Engineer: The target is a STAS/SEC14 domain-containing protein from Thermonema: MSAEILLNSDVARIEYLPQDSFLKLTLIGNLDKEDYQSTWNFLLDCITEKQPKKILVDQRPMTKASIESRAWLLVKWLPKFKSKVTHPTKVAVLFSKSLAVKIGGEFLVNAASKEVETAQLQVFQDENEAIHWLQE

The starting design is a nanobody, numbered sequentially along its chain: EVQLQESGGGLVQAGGSLRLSCAASGSSISNRLVGWYRQAPGKQREVVAVISSEDRIHYVDSVKGRFTISRDNAKNTVYLQMNSLKPEDTAVYYCNVSSRGPGKASEWGKGTLVTVSS

How does it sit?

Analyst: Every structure and outcome here comes from computation, not measurement. The nanobody covers a target helix spanning Asn41 to Lys50 and the neighbouring strand residues Glu4 to Ser9. CDR2 lies against target Phe42 and Asp45, CDR1 and CDR3 meet at target Glu49, and framework Tyr37 and Val47 contact target Ile5.

Engineer: Binder Pro102, in CDR3, rests against target Gln51 and Lys53. What's the verdict on Pro102 to Gly?

Analyst: Neutral, with predicted binding about unchanged. Glycine only grazes target Tyr16, Ser21, Lys50 and Gln51. Binder Leu33 gains a contact while Val47, His58 and Asp61 lose some. The loop may accommodate glycine, but the baseline stays.

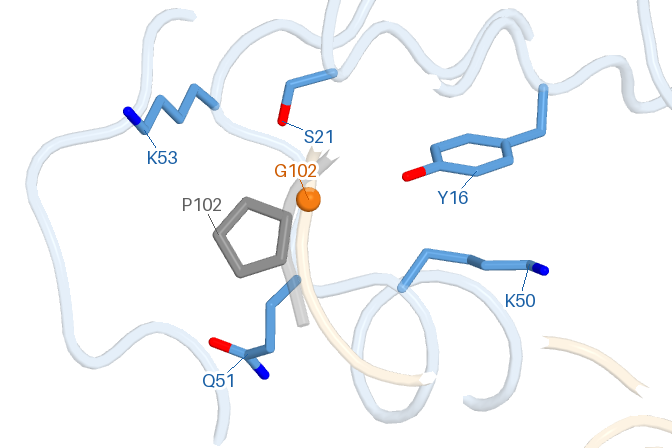
Pro102 to Gly near target Gln51 and Lys53, with the old side chain gray, the new one orange and target residues blue. Throughout, dashed lines are the polar contacts of just the one model drawn; only those that persist from model to model count as bonds in the text.

Engineer: CDR2's Arg56 lies against target Asn41, Phe42 and Asp45, forming a salt bridge with the aspartate. Would I regret ordering Arg56 to Gln?

Analyst: Probably; predicted binding is far worse. No reliable pose emerges. Glutamine is shorter and uncharged, so it presumably cannot replace the bridge.

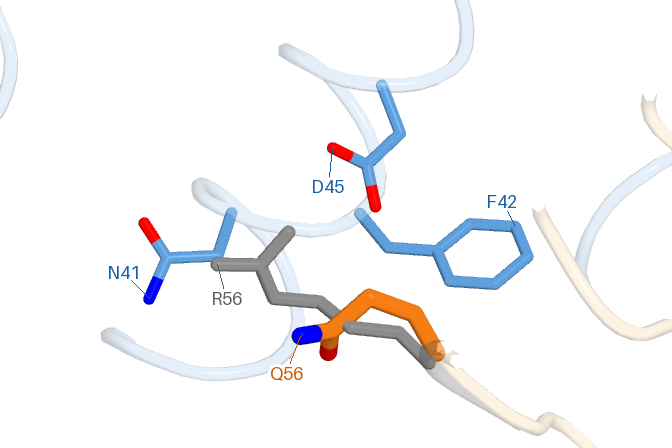
Arg56 to Gln, overlaid on the baseline pose, with target Asn41, Phe42 and Asp45.

Engineer: CDR3's Gly103 makes a backbone hydrogen bond to target Tyr16. Which binds more tightly, Gly103 to Tyr or the baseline?

Analyst: The tyrosine candidate, by prediction, so it becomes the baseline. The hydrogen bond gives way to packing against target Gln19, Asp20, Ser21 and Lys53. The ring probably helps by covering more surface.

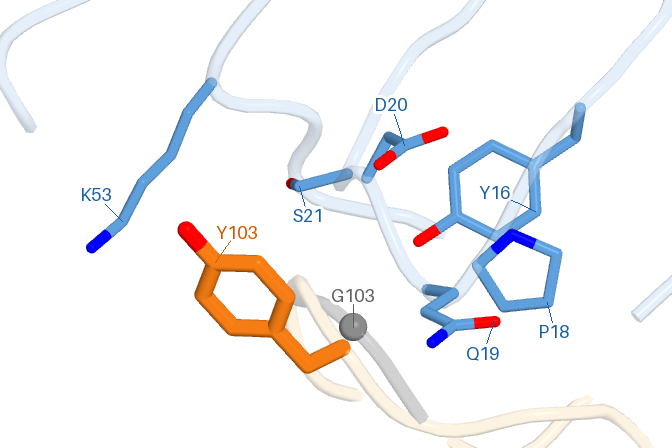
Gly103 to Tyr with target Tyr16, Gln19, Asp20, Ser21 and Lys53.

Engineer: Binder Pro102 now leans on target Lys53. What's the likely effect of Pro102 to Leu?

Analyst: Likely a large loss in binding. The placement becomes uncertain, perhaps because leucine is too bulky for this part of the loop.

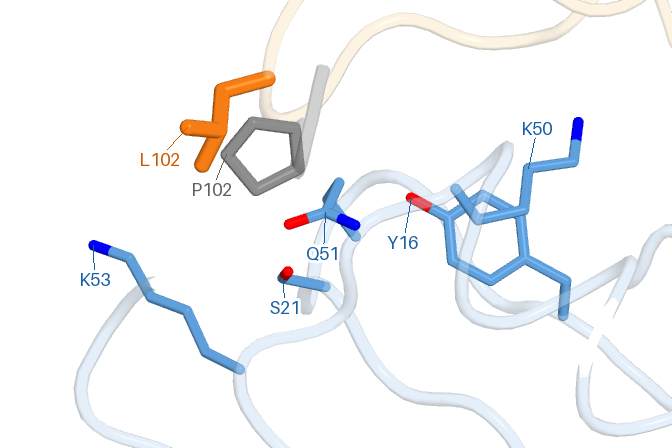
Pro102 to Leu near target Lys50, Gln51 and Lys53.

Engineer: CDR2's Glu54 sits against target Asp45. Briefly, what should I expect from Glu54 to Leu?

Analyst: It's expected to diminish binding sharply, with no dependable pose. Separating two acids might sound helpful, and the contacts don't explain the loss. This spot may prefer a polar side chain.

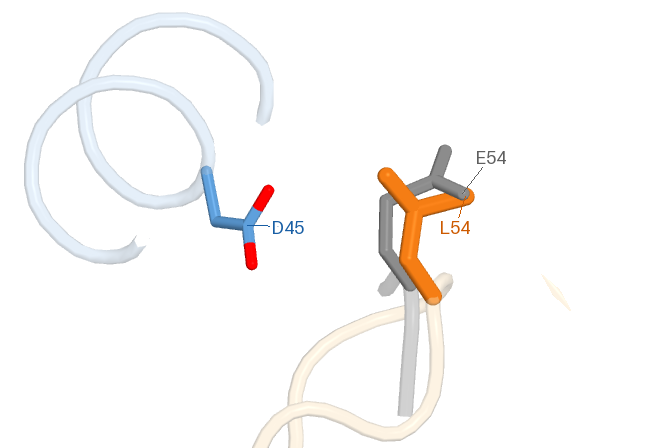
Glu54 to Leu beside target Asp45.

Engineer: Binder Tyr103 covers target Gln19 through Ser21 and Lys53. What's the verdict on Tyr103 to Val?

Analyst: Very unfavourable, with much weaker predicted binding. The complex is no longer well defined. Valine plausibly offers neither tyrosine's reach nor glycine's backbone freedom.

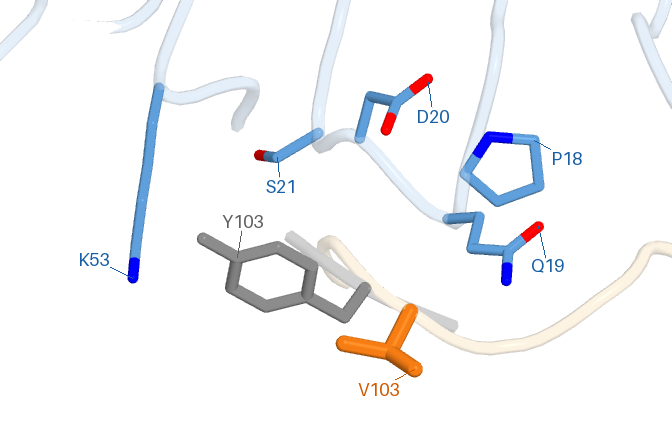
Tyr103 to Val with target Gln19, Asp20, Ser21 and Lys53.

Engineer: In CDR3, Ser99 skims target Glu49, Tyr103 covers that same patch, and Ala105 meets target Pro18. Would I regret combining Ser99 to Ile, Tyr103 to Gly and Ala105 to Pro?

Analyst: No, predicted binding improves, and this is the new baseline. Ile99 still skims target Glu49, Pro105 meets target Pro18, Gly103 recovers its bond to target Tyr16, and Pro102 regains target Gln51. Isoleucine and proline may steady the loop, though neither can be credited separately.

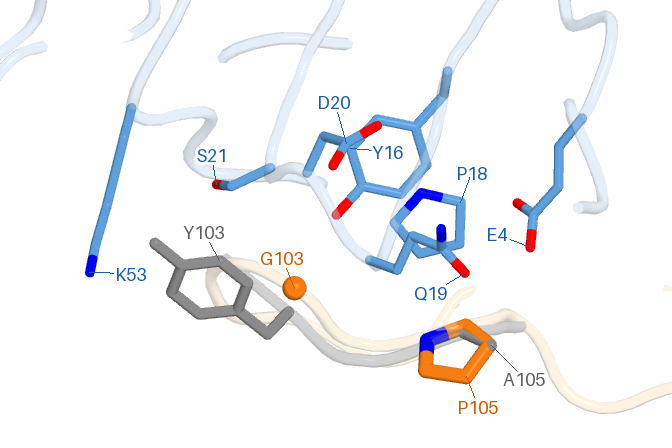
Tyr103 to Gly and Ala105 to Pro near target Tyr16, Pro18 and Lys53.

Engineer: Binder Glu54 touches target Asp45, Ser98 hydrogen-bonds to target Glu49, and Pro102 meets target Gln51 and Lys53. Which binds more tightly, the baseline or a candidate with Glu54 to Tyr, Ser98 to Tyr and Pro102 to Val?

Analyst: The baseline, by a wide predicted margin. The candidate has no trustworthy pose. A ring replacing CDR3's small Ser98 could crowd the helix, but any of the swaps might be responsible.

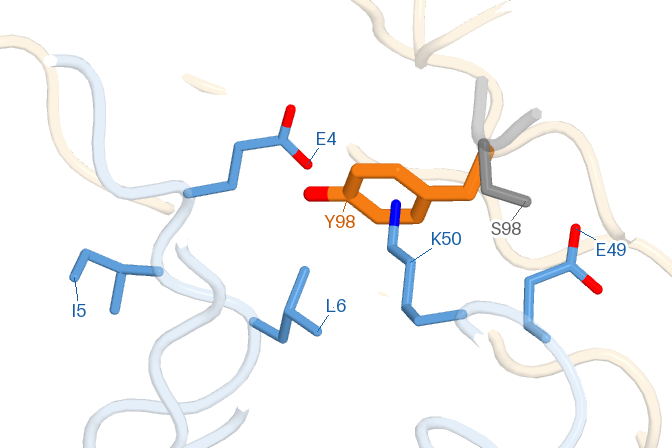
Ser98 to Tyr, overlaid on the baseline pose, near target Leu6, Glu49 and Lys50.

Engineer: Binder Arg56 still bridges to target Asp45 and lies along Asn41 and Phe42. What's the likely effect of Arg56 to Glu?

Analyst: Likely a severe loss in binding. No convincing pose remains. Reversing the charge presumably turns attraction to target Asp45 into repulsion.

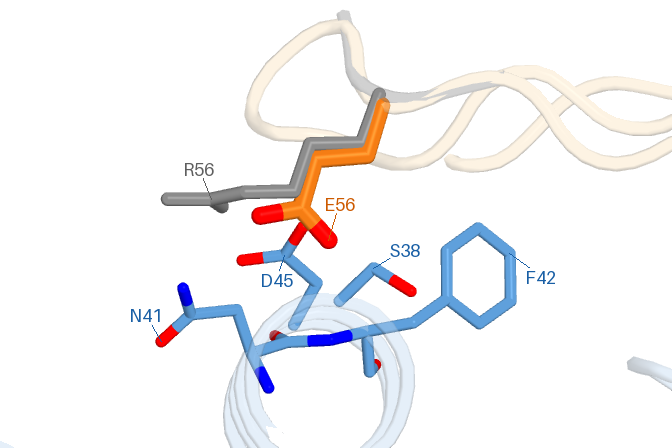
Arg56 to Glu, overlaid on the baseline pose, with target Asn41, Phe42 and Asp45.

Engineer: CDR3's Lys104 just brushes target Tyr16 and Pro18. What's expected from Lys104 to Leu?

Analyst: No real effect on binding is expected, so the baseline stays. Leucine brushes the same residues, suggesting the lysine's charge contributes little.

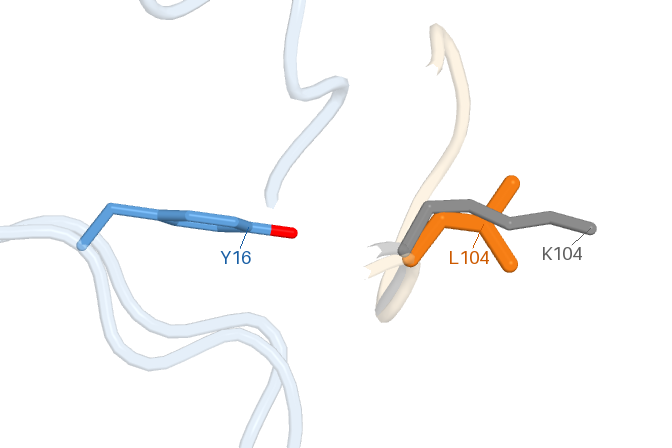
Lys104 to Leu near target Tyr16.

Engineer: CDR1's Leu33 rests on target Cys46 and Glu49, binder Glu54 touches target Asp45, and Ile99 skims target Glu49. What's the verdict on Leu33 to Ile, Glu54 to Arg and Ile99 to Ser together?

Analyst: Strongly unfavourable for predicted binding. The pose is unresolved, even with a positive charge offered to target Asp45. Isoleucine's branching might fit the helix poorly, but the swaps can't be disentangled.

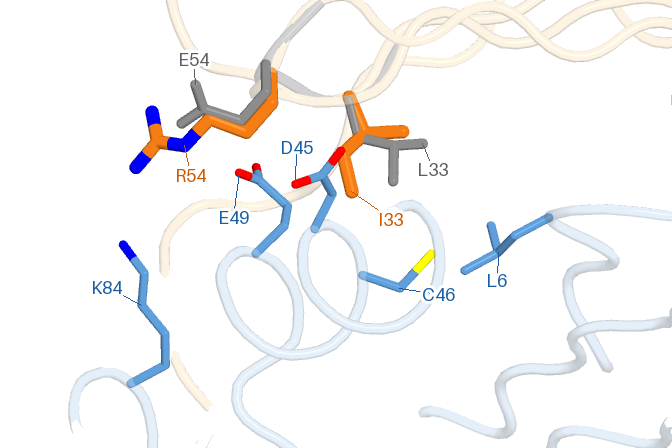
Leu33 to Ile and Glu54 to Arg, overlaid on the baseline pose, near target Asp45, Cys46 and Glu49.

Engineer: CDR1's Ser30 has no lasting contact with the target. Would I regret Ser30 to Arg?

Analyst: No, it improves predicted binding and becomes the baseline. Arginine makes no lasting contact either, although binder Leu33 picks up target Leu6. Added positive charge might suit this acidic face, but direct contacts don't explain the gain.

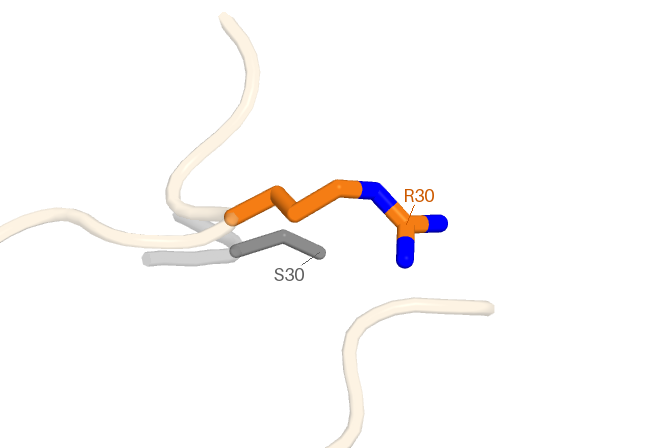
Ser30 to Arg, with no target residue close enough to draw.

Engineer: Binder Pro102 sits against target Gln51 and Lys53. Which binds more tightly, Pro102 to Ala or the baseline?

Analyst: The baseline is predicted to. Alanine keeps target Gln51 but loses Lys53. Since glycine was tolerated in the starting design, lost packing seems an incomplete explanation; the loop may favour backbone shapes that suit proline or glycine.

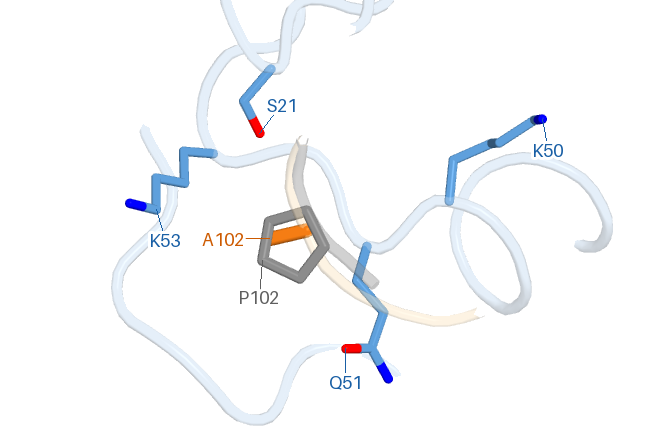
Pro102 to Ala near target Gln51 and Lys53.

Engineer: Binder Arg32 and Arg56 form salt bridges with target Glu49 and Asp45 respectively, and Ser106 hydrogen-bonds to target Glu4 and Lys50. What's the likely effect of Arg32 to Glu, Arg56 to Gly and Ser106 to Ala?

Analyst: Likely a major loss in binding. No credible pose is left. Removing both bridges and a hydroxyl together probably strips away too much polar pairing, though their shares are unknown.

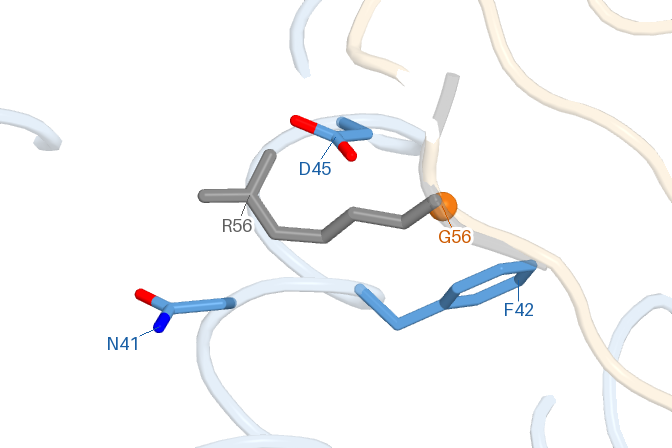
Arg56 to Gly, overlaid on the baseline pose, with target Asn41, Phe42 and Asp45.

Engineer: With binder Arg56 spanning target Asn41, Phe42 and Asp45, what do you expect from Arg56 to Asn?

Analyst: It's expected to diminish binding greatly. Asparagine touches target Phe42 and hydrogen-bonds to Asp45, but the salt bridge and Asn41 contact disappear. Binder Leu33 also loses target Leu6, and Ser52 loses target Phe42. A neutral hydrogen bond seems a poor substitute for arginine's charge and length.

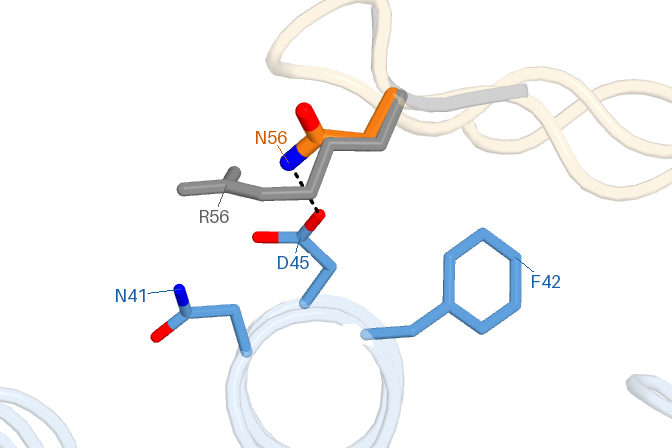
Arg56 to Asn with target Asn41, Phe42 and Asp45.

Engineer: Binder Lys104 lightly touches target Tyr16, Pro18 and Lys50. What's the verdict on Lys104 to Ile?

Analyst: Unfavourable, with weaker predicted binding. Isoleucine still grazes target Tyr16 and Pro18, as the tolerated leucine did, so contacts explain little. Branching next to the backbone may strain the loop.

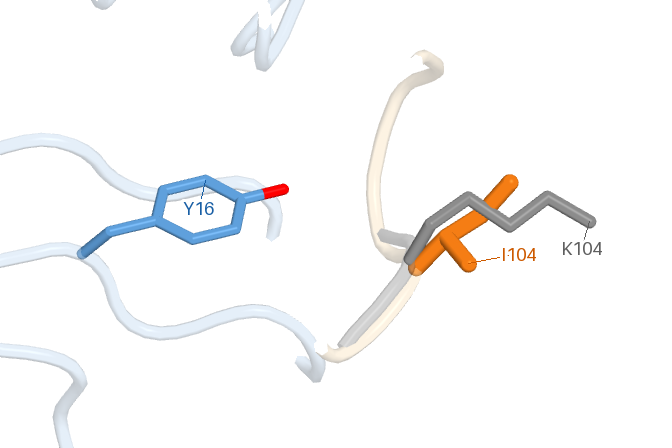
Lys104 to Ile near target Tyr16.

Engineer: CDR3's Ser106 hydrogen-bonds to target Glu4 and Lys50, with a backbone bond to Glu4 too. Would I regret Ser106 to Asn?

Analyst: Probably; predicted binding gets much worse. Asparagine keeps those bonds and adds packing on target Glu4. However, binder Leu33, His58 and Pro102 lose target Cys46, Asn8 and Lys53 respectively. The larger side chain may nudge the whole nanobody out of position.

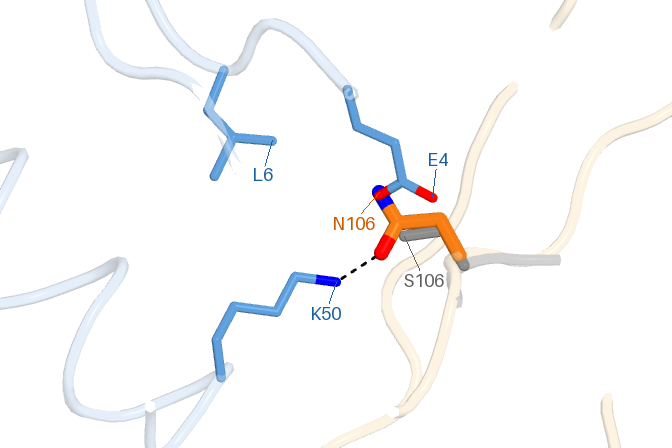
Ser106 to Asn with target Glu4, Leu6 and Lys50.

Engineer: Binder Glu54 touches target Asp45, Arg56 bridges to it, and Pro102 meets target Gln51 and Lys53. Which binds more tightly, the baseline or Glu54 to Arg, Arg56 to Asn and Pro102 to Gly combined?

Analyst: The baseline, by far, in the predictions. The candidate has no settled placement. Asn56 was already costly alone, and an arginine at 54 apparently doesn't compensate in this combination.

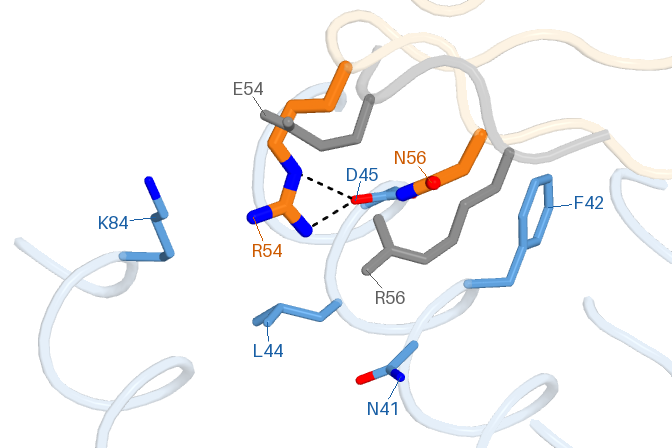
Arg56 to Asn and Glu54 to Arg near target Asn41, Phe42 and Asp45.

Engineer: Which design is best overall?

Analyst: The one carrying Ser30 to Arg, Ser99 to Ile and Ala105 to Pro. It has a confidently modelled interface and far better predicted binding than the start: EVQLQESGGGLVQAGGSLRLSCAASGSSIRNRLVGWYRQAPGKQREVVAVISSEDRIHYVDSVKGRFTISRDNAKNTVYLQMNSLKPEDTAVYYCNVSIRGPGKPSEWGKGTLVTVSS

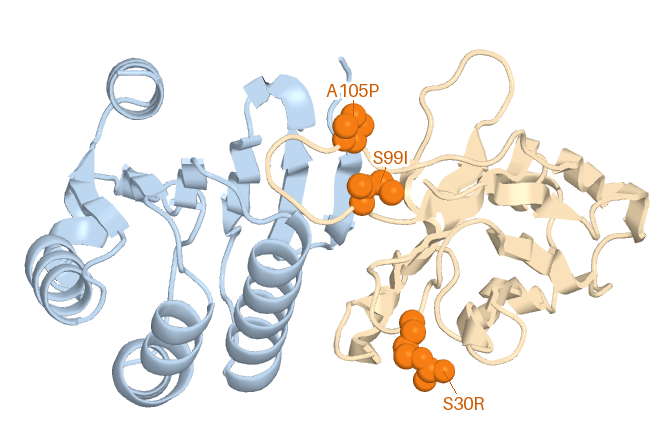
The final complex, target pale blue and binder pale orange, with side chains that differ from the start as orange spheres.

Engineer: So what does this target want from a binder?

Analyst: The predictions favour positive charge facing the helix's acids: binder Arg56 at target Asp45, and Arg32 and Arg100 at target Glu49. Around these, binder Leu33 and Val50 supply hydrophobic packing, Ser52 and Ser98 make compact hydrogen bonds, and Tyr37 and His58 bond to the target strand's backbone. Most of those were never varied alone, so the evidence is firmest for Arg56.

They also favour keeping binder Glu54, Pro102 and a small Ser106, along with Arg30 and the Ile99 and Pro105 pair. Position 103 takes glycine or a far-reaching tyrosine. Avoid neutral or acidic residues at 56, leucine at 54, leucine or alanine at 102, valine at 103, isoleucine at 104 and extra bulk at 106.